Designing a minibinder against PtsN

The target is the PTS IIA-like nitrogen-regulatory protein PtsN from Rhodospirillales.

Target sequence: MKVRDLLSAESVIYPIRATSKKQVLEELAYHAANISGHNQRSIFDVILERERLGTTGIGRGVAIPHGKLPNLNRLYGVFGKLEKPVNFEAVDHQNIDLIFLLIAPESSGADHLQALSRISRLFRDSDVCKKLRATNDHNLLHKLLLDQAEPSSI

Starting binder sequence: SPALERAFEELLKDPSLNNVRMYAVFIAYVAGEPEMYLRVMARVTNPDVRRVLEEVYAAYERKLAQ

All structures and effects on binding described here come from computation, and none has been measured.

1. The first mutant changes Leu4 to Ser in the binder's first helix, where the leucine rests against the target's Ala110 and Leu113. The substitution is predicted to impair binding. Serine keeps the contact with Ala110 but no longer reaches Leu113, so the likely cost is the loss of a nonpolar contact. The starting design remains the best so far.

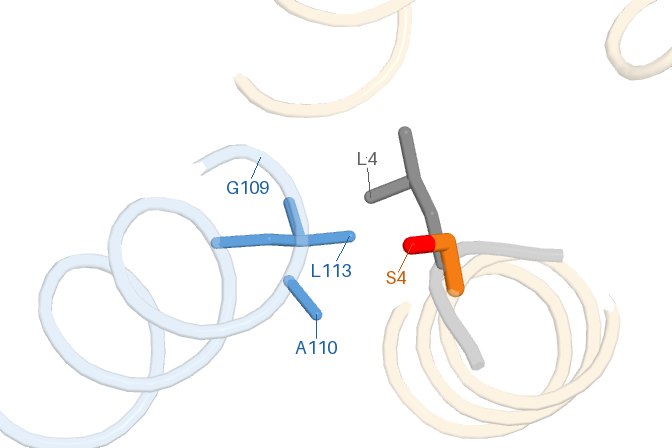
Leu4 to Ser beside the target's Gly109, Ala110 and Leu113, with the old side chain in gray, the new one in orange and target residues in blue. Only one of the repeated predictions is pictured each time, with dashes for its possible hydrogen bonds; the text counts only contacts that most of the models share.

2. The same binder position is tried with Leu4 to Lys, again replacing the side chain that meets the target's Ala110 and Leu113. Predicted binding is impaired, and the leucine stays. Lysine lies against the target's Gly109 and Ala110, and the binder's Val25 picks up the target's Leu53, but position 4 again loses Leu113. A long, charged side chain seems a poor substitute for a branched hydrocarbon on this patch.

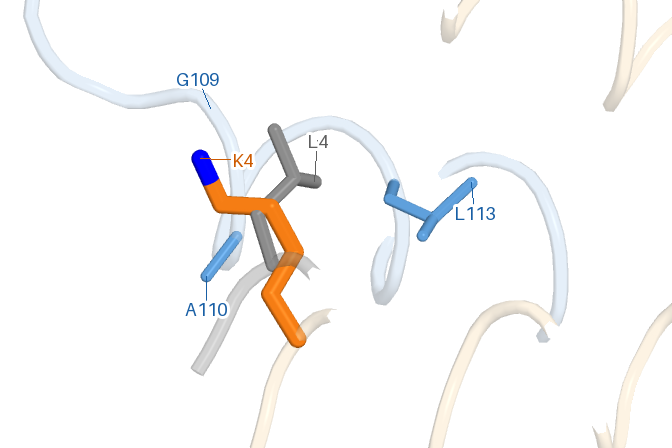
Leu4 to Lys, shown with the target's Gly109, Ala110 and Leu113.

3. One turn along the binder's first helix, Ala7 to Ile replaces a methyl group that only grazes the target's Leu113 and Gln114. This is predicted to impair binding severely, and the mutant is dropped. No reliable bound arrangement emerges, so there are no new contacts to read. One possibility is that the helix lies too close to the target here to admit a branched side chain.

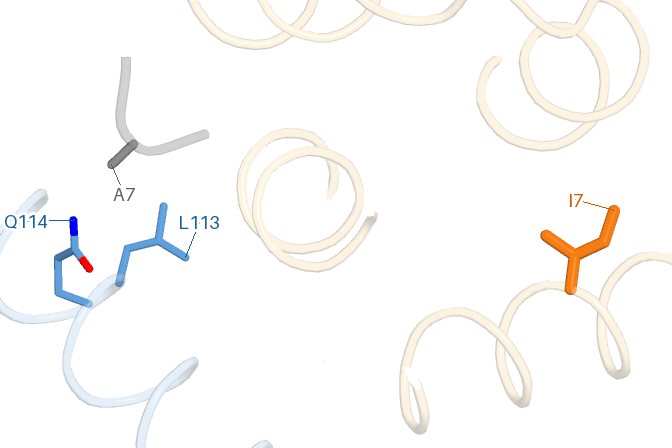
Ala7 to Ile, overlaid on the earlier design's pose, with the target's Leu113 and Gln114.

4. Asn19 to Arg alters the binder's second helix, where the asparagine has only glancing contact with the target's Ile58, Ser120 and Arg124. The mutant is predicted to impair binding greatly and is set aside. Its placement on the target is uncertain, but a long, positive side chain next to the target's Arg124 could bring both crowding and charge repulsion.

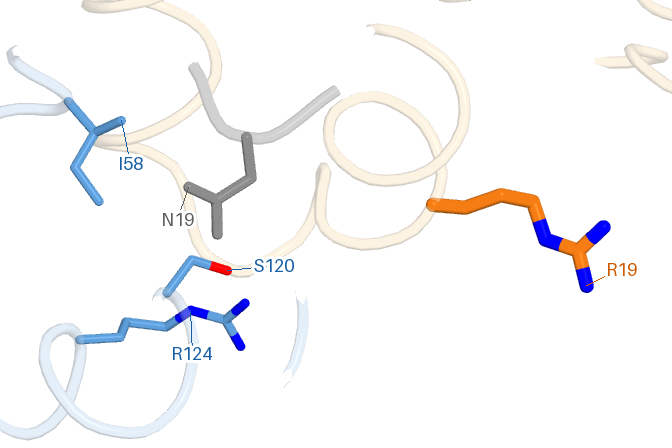
Asn19 to Arg, overlaid on the earlier design's pose, with the target's Ile58, Ser120 and Arg124.

5. Phe8 to Tyr adds a hydroxyl to a ring in the binder's first helix that just brushes the target's Leu113. A large impairment of binding is predicted, with no dependable model of the complex, so Phe8 is retained. So faint an original contact does not explain the result. The hydroxyl might instead disturb the binder's own packing.

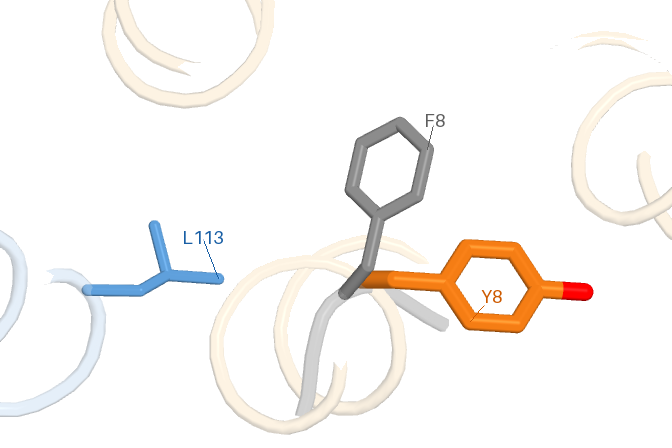
Phe8 to Tyr, overlaid on the earlier design's pose, with the target's Leu113.

6. Ala7 to His returns to the binder alanine that sits lightly against the target's Leu113 and Gln114. Binding is predicted to be badly impaired, and the alanine is kept. As with isoleucine, the binder finds no convincing position on the target. That both an aliphatic side chain and a polar ring fare so poorly suggests that size is the problem.

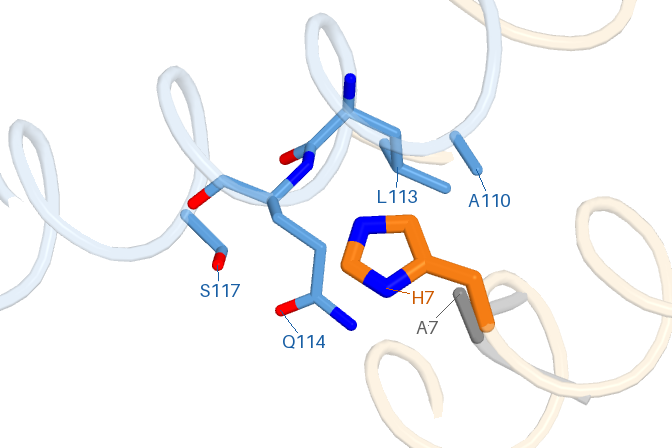
Ala7 to His, overlaid on the earlier design's pose, with the target's Ala110, Leu113, Gln114 and Ser117.

7. Ser16 to Asp falls in the loop between the binder's first two helices, where the serine makes no lasting contact with the target. The substitution is predicted to improve binding greatly. Aspartate forms a salt bridge with the target's Arg60, and the gain probably comes from pairing opposite charges without giving up an existing contact. This mutant becomes the best design so far, and Asp16 is carried forward.

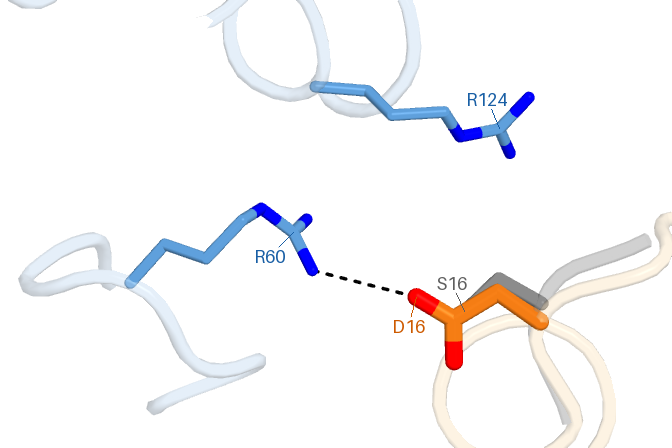
Ser16 to Asp, shown with the target's Arg60 and Arg124.

8. This mutant combines Leu4 to Thr with Asn19 to Asp. In the best design so far, the leucine lies against the target's Gly109, Ala110 and Leu113, while the asparagine skims the target's Ile58, Ser120 and Arg124. Predicted binding is essentially unchanged, and neither substitution is kept. Thr4 touches Ala110 and hydrogen bonds to its backbone, while Asp19 makes a hydrogen bond to Ser120 and a salt bridge with Arg124. However, position 4 loses Gly109 and Leu113, the binder's Met22 loses Ile58, and the binder's Tyr23 loses its own hydrogen bond to Ser120. Gains and losses may cancel, though the effects of the two substitutions cannot be separated.

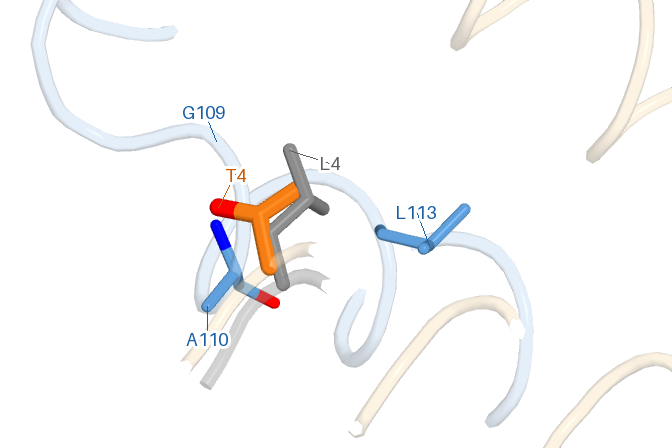
Leu4 to Thr, shown with the target's Gly109, Ala110 and Leu113.

9. Met22 to Phe and Phe26 to Leu are made together in the binder's second helix. The methionine nestles against the target's Ile58, His66 and Leu116, and the phenylalanine against the target's His112, Leu113 and Leu116. The pair is predicted to impair binding sharply and is discarded. No trustworthy complex results. Both positions stay hydrophobic, which suggests that shape matters on this surface, but either change or both could be responsible.

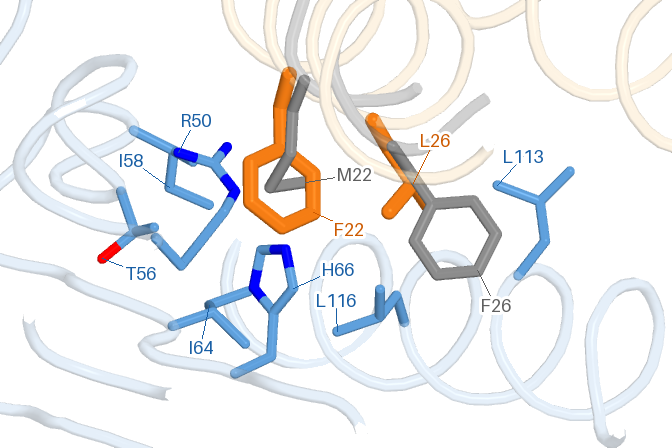
Met22 to Phe and Phe26 to Leu, with target residues including Ile58, His66, Leu113 and Leu116.

10. Asn18 to Gly is paired with Asn19 to His near the start of the binder's second helix. Asn18 leans on the target's Val91, and Asn19 lies at the edge of contact with the target's Ile58, Ser120 and Arg124. Together they are predicted to impair binding, so both asparagines stay. His19 meets Ile58 and Arg124 and hydrogen bonds to the latter, whereas Gly18 holds no steady contact. Losing Val91 and putting a flexible glycine in a helix may outweigh these additions, although the histidine could itself be unfavorable.

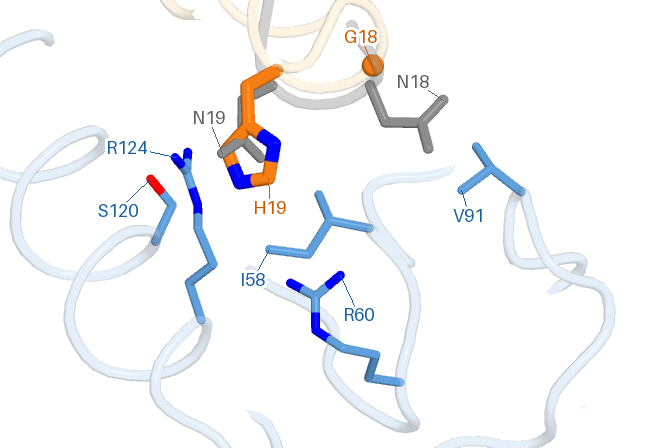
Asn18 to Gly and Asn19 to His, with the target's Ile58, Arg60, Val91, Ser120 and Arg124.

11. Two tyrosines in the binder's second helix change at once, Tyr23 to Glu and Tyr29 to Phe. Tyr23 covers the target's Leu113 and Ser117 and hydrogen bonds to its Ser120, while Tyr29 rests on the target's Leu53. The prediction is a severe impairment of binding, and the mutant is not kept. The model cannot settle on a bound position. Replacing a ring with a charge beside Leu113 is chemically the more drastic change and a plausible cause, but this pair does not isolate it.

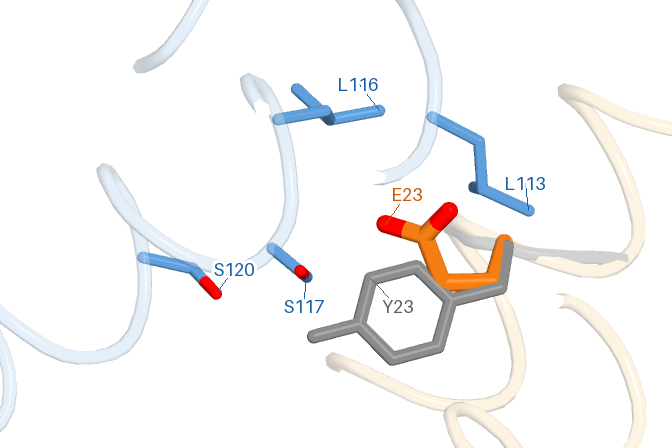
Tyr23 to Glu, overlaid on the earlier design's pose, with the target's Leu113, Leu116, Ser117 and Ser120.

12. Met22 to Leu changes only the binder residue that touches the target's Ile58, His66 and Leu116. It is predicted to improve binding. Leucine keeps Ile58 and Leu116 and lets go of His66, so added contacts do not explain the gain. A compact, less flexible side chain may fit these two aliphatic residues better, and leucine also suits a helix. With Leu22 joining Asp16, this is now the best design so far.

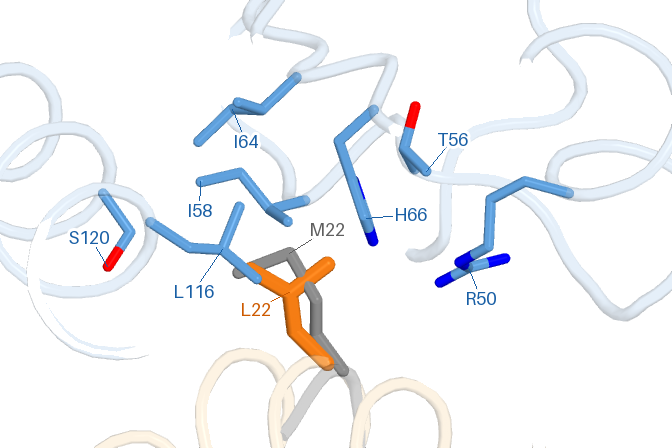
Ser120, Leu116, His66 and Ile58 are among the target residues drawn around Met22 to Leu.

13. Ala3 to Glu in the binder's first helix comes with Val25 to Ser in its second. The alanine hardly reaches the target's Ala110, and the valine presses against the target's Arg50. The combination is predicted to improve binding. Glu3 still only grazes Ala110, and Ser25 has less contact with Arg50 than valine did, so the contacts offer no clear explanation. Polar side chains may suit these positions, but neither substitution can be credited alone. Both are carried into the new best design so far.

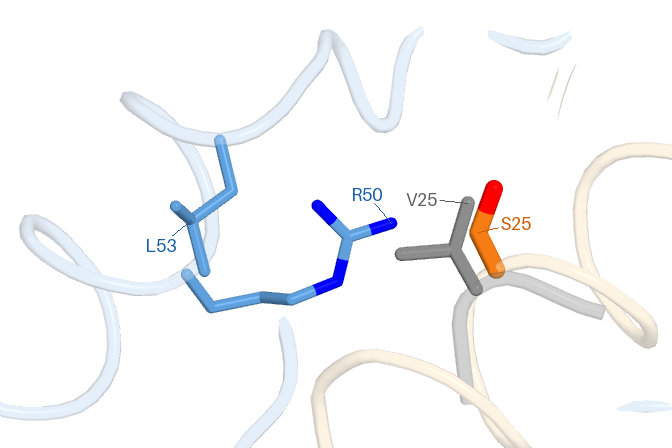
Val25 to Ser, shown with the target's Arg50 and Leu53.

14. Tyr29 to Ile replaces a ring in the binder's second helix that now lies against the target's Arg50 and Leu53. The mutant is predicted to leave binding about the same, and tyrosine is retained. Isoleucine meets the same two residues, while the binder's Leu4 slips away from the target's Ala110. Position 29 apparently can do its job with nonpolar bulk, without a ring or hydroxyl.

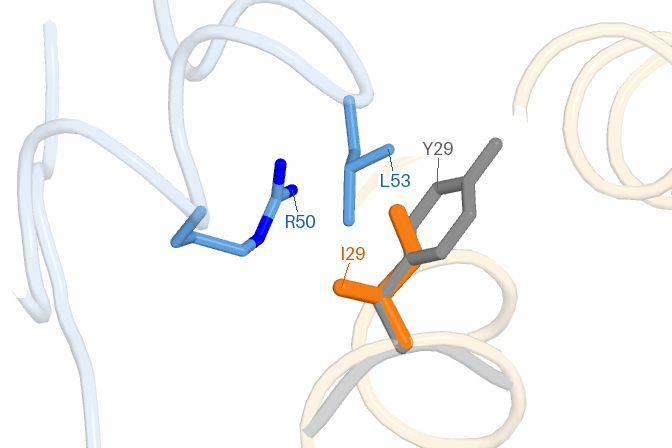
Tyr29 to Ile, shown with the target's Arg50 and Leu53.

15. Ala31 to Glu, further along the binder's second helix, replaces a side chain in only marginal contact with the target's Lys68. No appreciable change in binding is predicted, so the alanine stays. Glutamate forms a salt bridge with Lys68, and the binder's Leu4 shifts from the target's Ala110 to Gly109. A salt bridge need not pay off, perhaps because two flexible, charged side chains must give up water and freedom to form it.

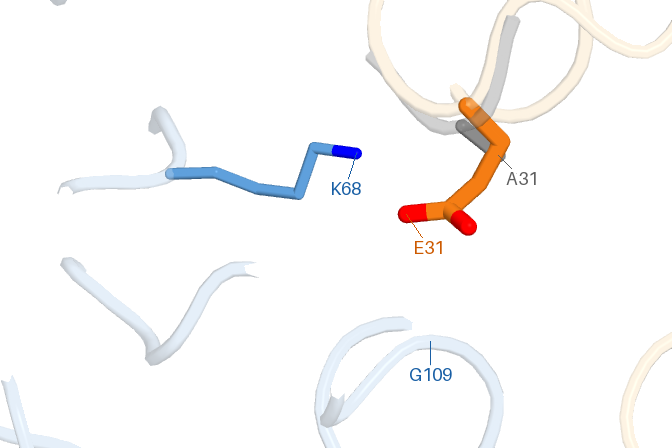
Ala31 to Glu, shown with the target's Lys68 and Gly109.

16. Phe26 to Val shrinks the side chain in the binder's second helix that spans the target's His112, Leu113 and Leu116. This is predicted to impair binding heavily, and it is not adopted. Valine keeps both leucines and reaches the target's His66, but loses His112. Elsewhere, the binder's Val30 takes up His112, its Leu4 gains the target's Gly109, and its Ser25 hydrogen bonds to the target's Arg50. These scattered additions seem unable to replace the broad surface of the ring, a reading that also fits the earlier double mutant containing Leu26.

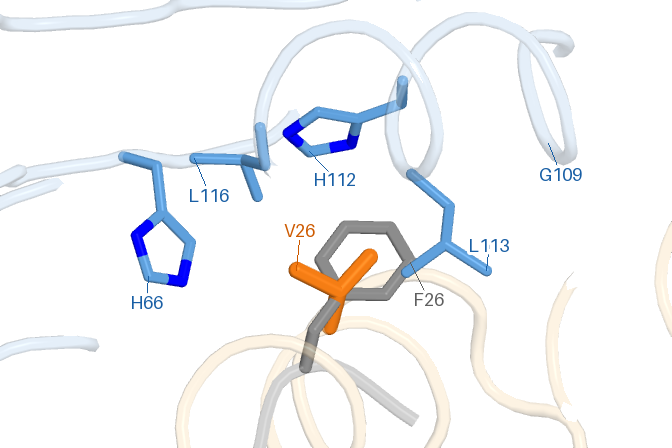
Phe26 to Val, shown with the target's His66, Gly109, His112, Leu113 and Leu116.

The best design overall is mutant 13, which carries Ala3 to Glu, Ser16 to Asp, Met22 to Leu and Val25 to Ser. Its interface is modelled with confidence, and it is predicted to bind much better than the starting design.

Final binder sequence: SPELERAFEELLKDPDLNNVRLYASFIAYVAGEPEMYLRVMARVTNPDVRRVLEEVYAAYERKLAQ

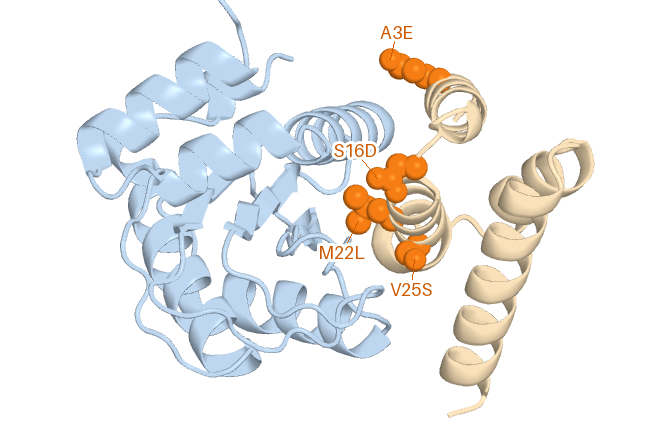
The whole final complex, with the target in pale blue, the binder in pale orange and the side chains that differ from the start as orange spheres.

For this target, the predictions favor nonpolar side chains of well-matched shape around its Leu113. In the binder, Leu4, Leu11, Tyr23 and Phe26 all meet that residue, with Phe26 also covering the target's His112 and Leu116, and Tyr23 hydrogen bonding to its Ser120. Leucine is preferred to methionine at binder position 22, against the target's Ile58, and either tyrosine or isoleucine serves at position 29, against its Arg50 and Leu53. The binder's Asn18 and Val30 add hydrogen bonds to the target's backbone at Ile58 and Lys68, and its Lys63 rests on the target's Leu53.

The predictions also favor acidic residues in the binder's loop, where Asp14 pairs with the target's Arg124 and Asp16 with its Arg60. Glu3 and Ser25 are favored as a pair, while a salt bridge to the target's Lys68 brings no evident benefit. The binder changes to avoid are serine or lysine at position 4, bulky residues at 7, tyrosine at 8, arginine at 19 and a small side chain such as valine at 26. The paired substitutions also argue, less directly, for keeping Asn18 and Tyr23.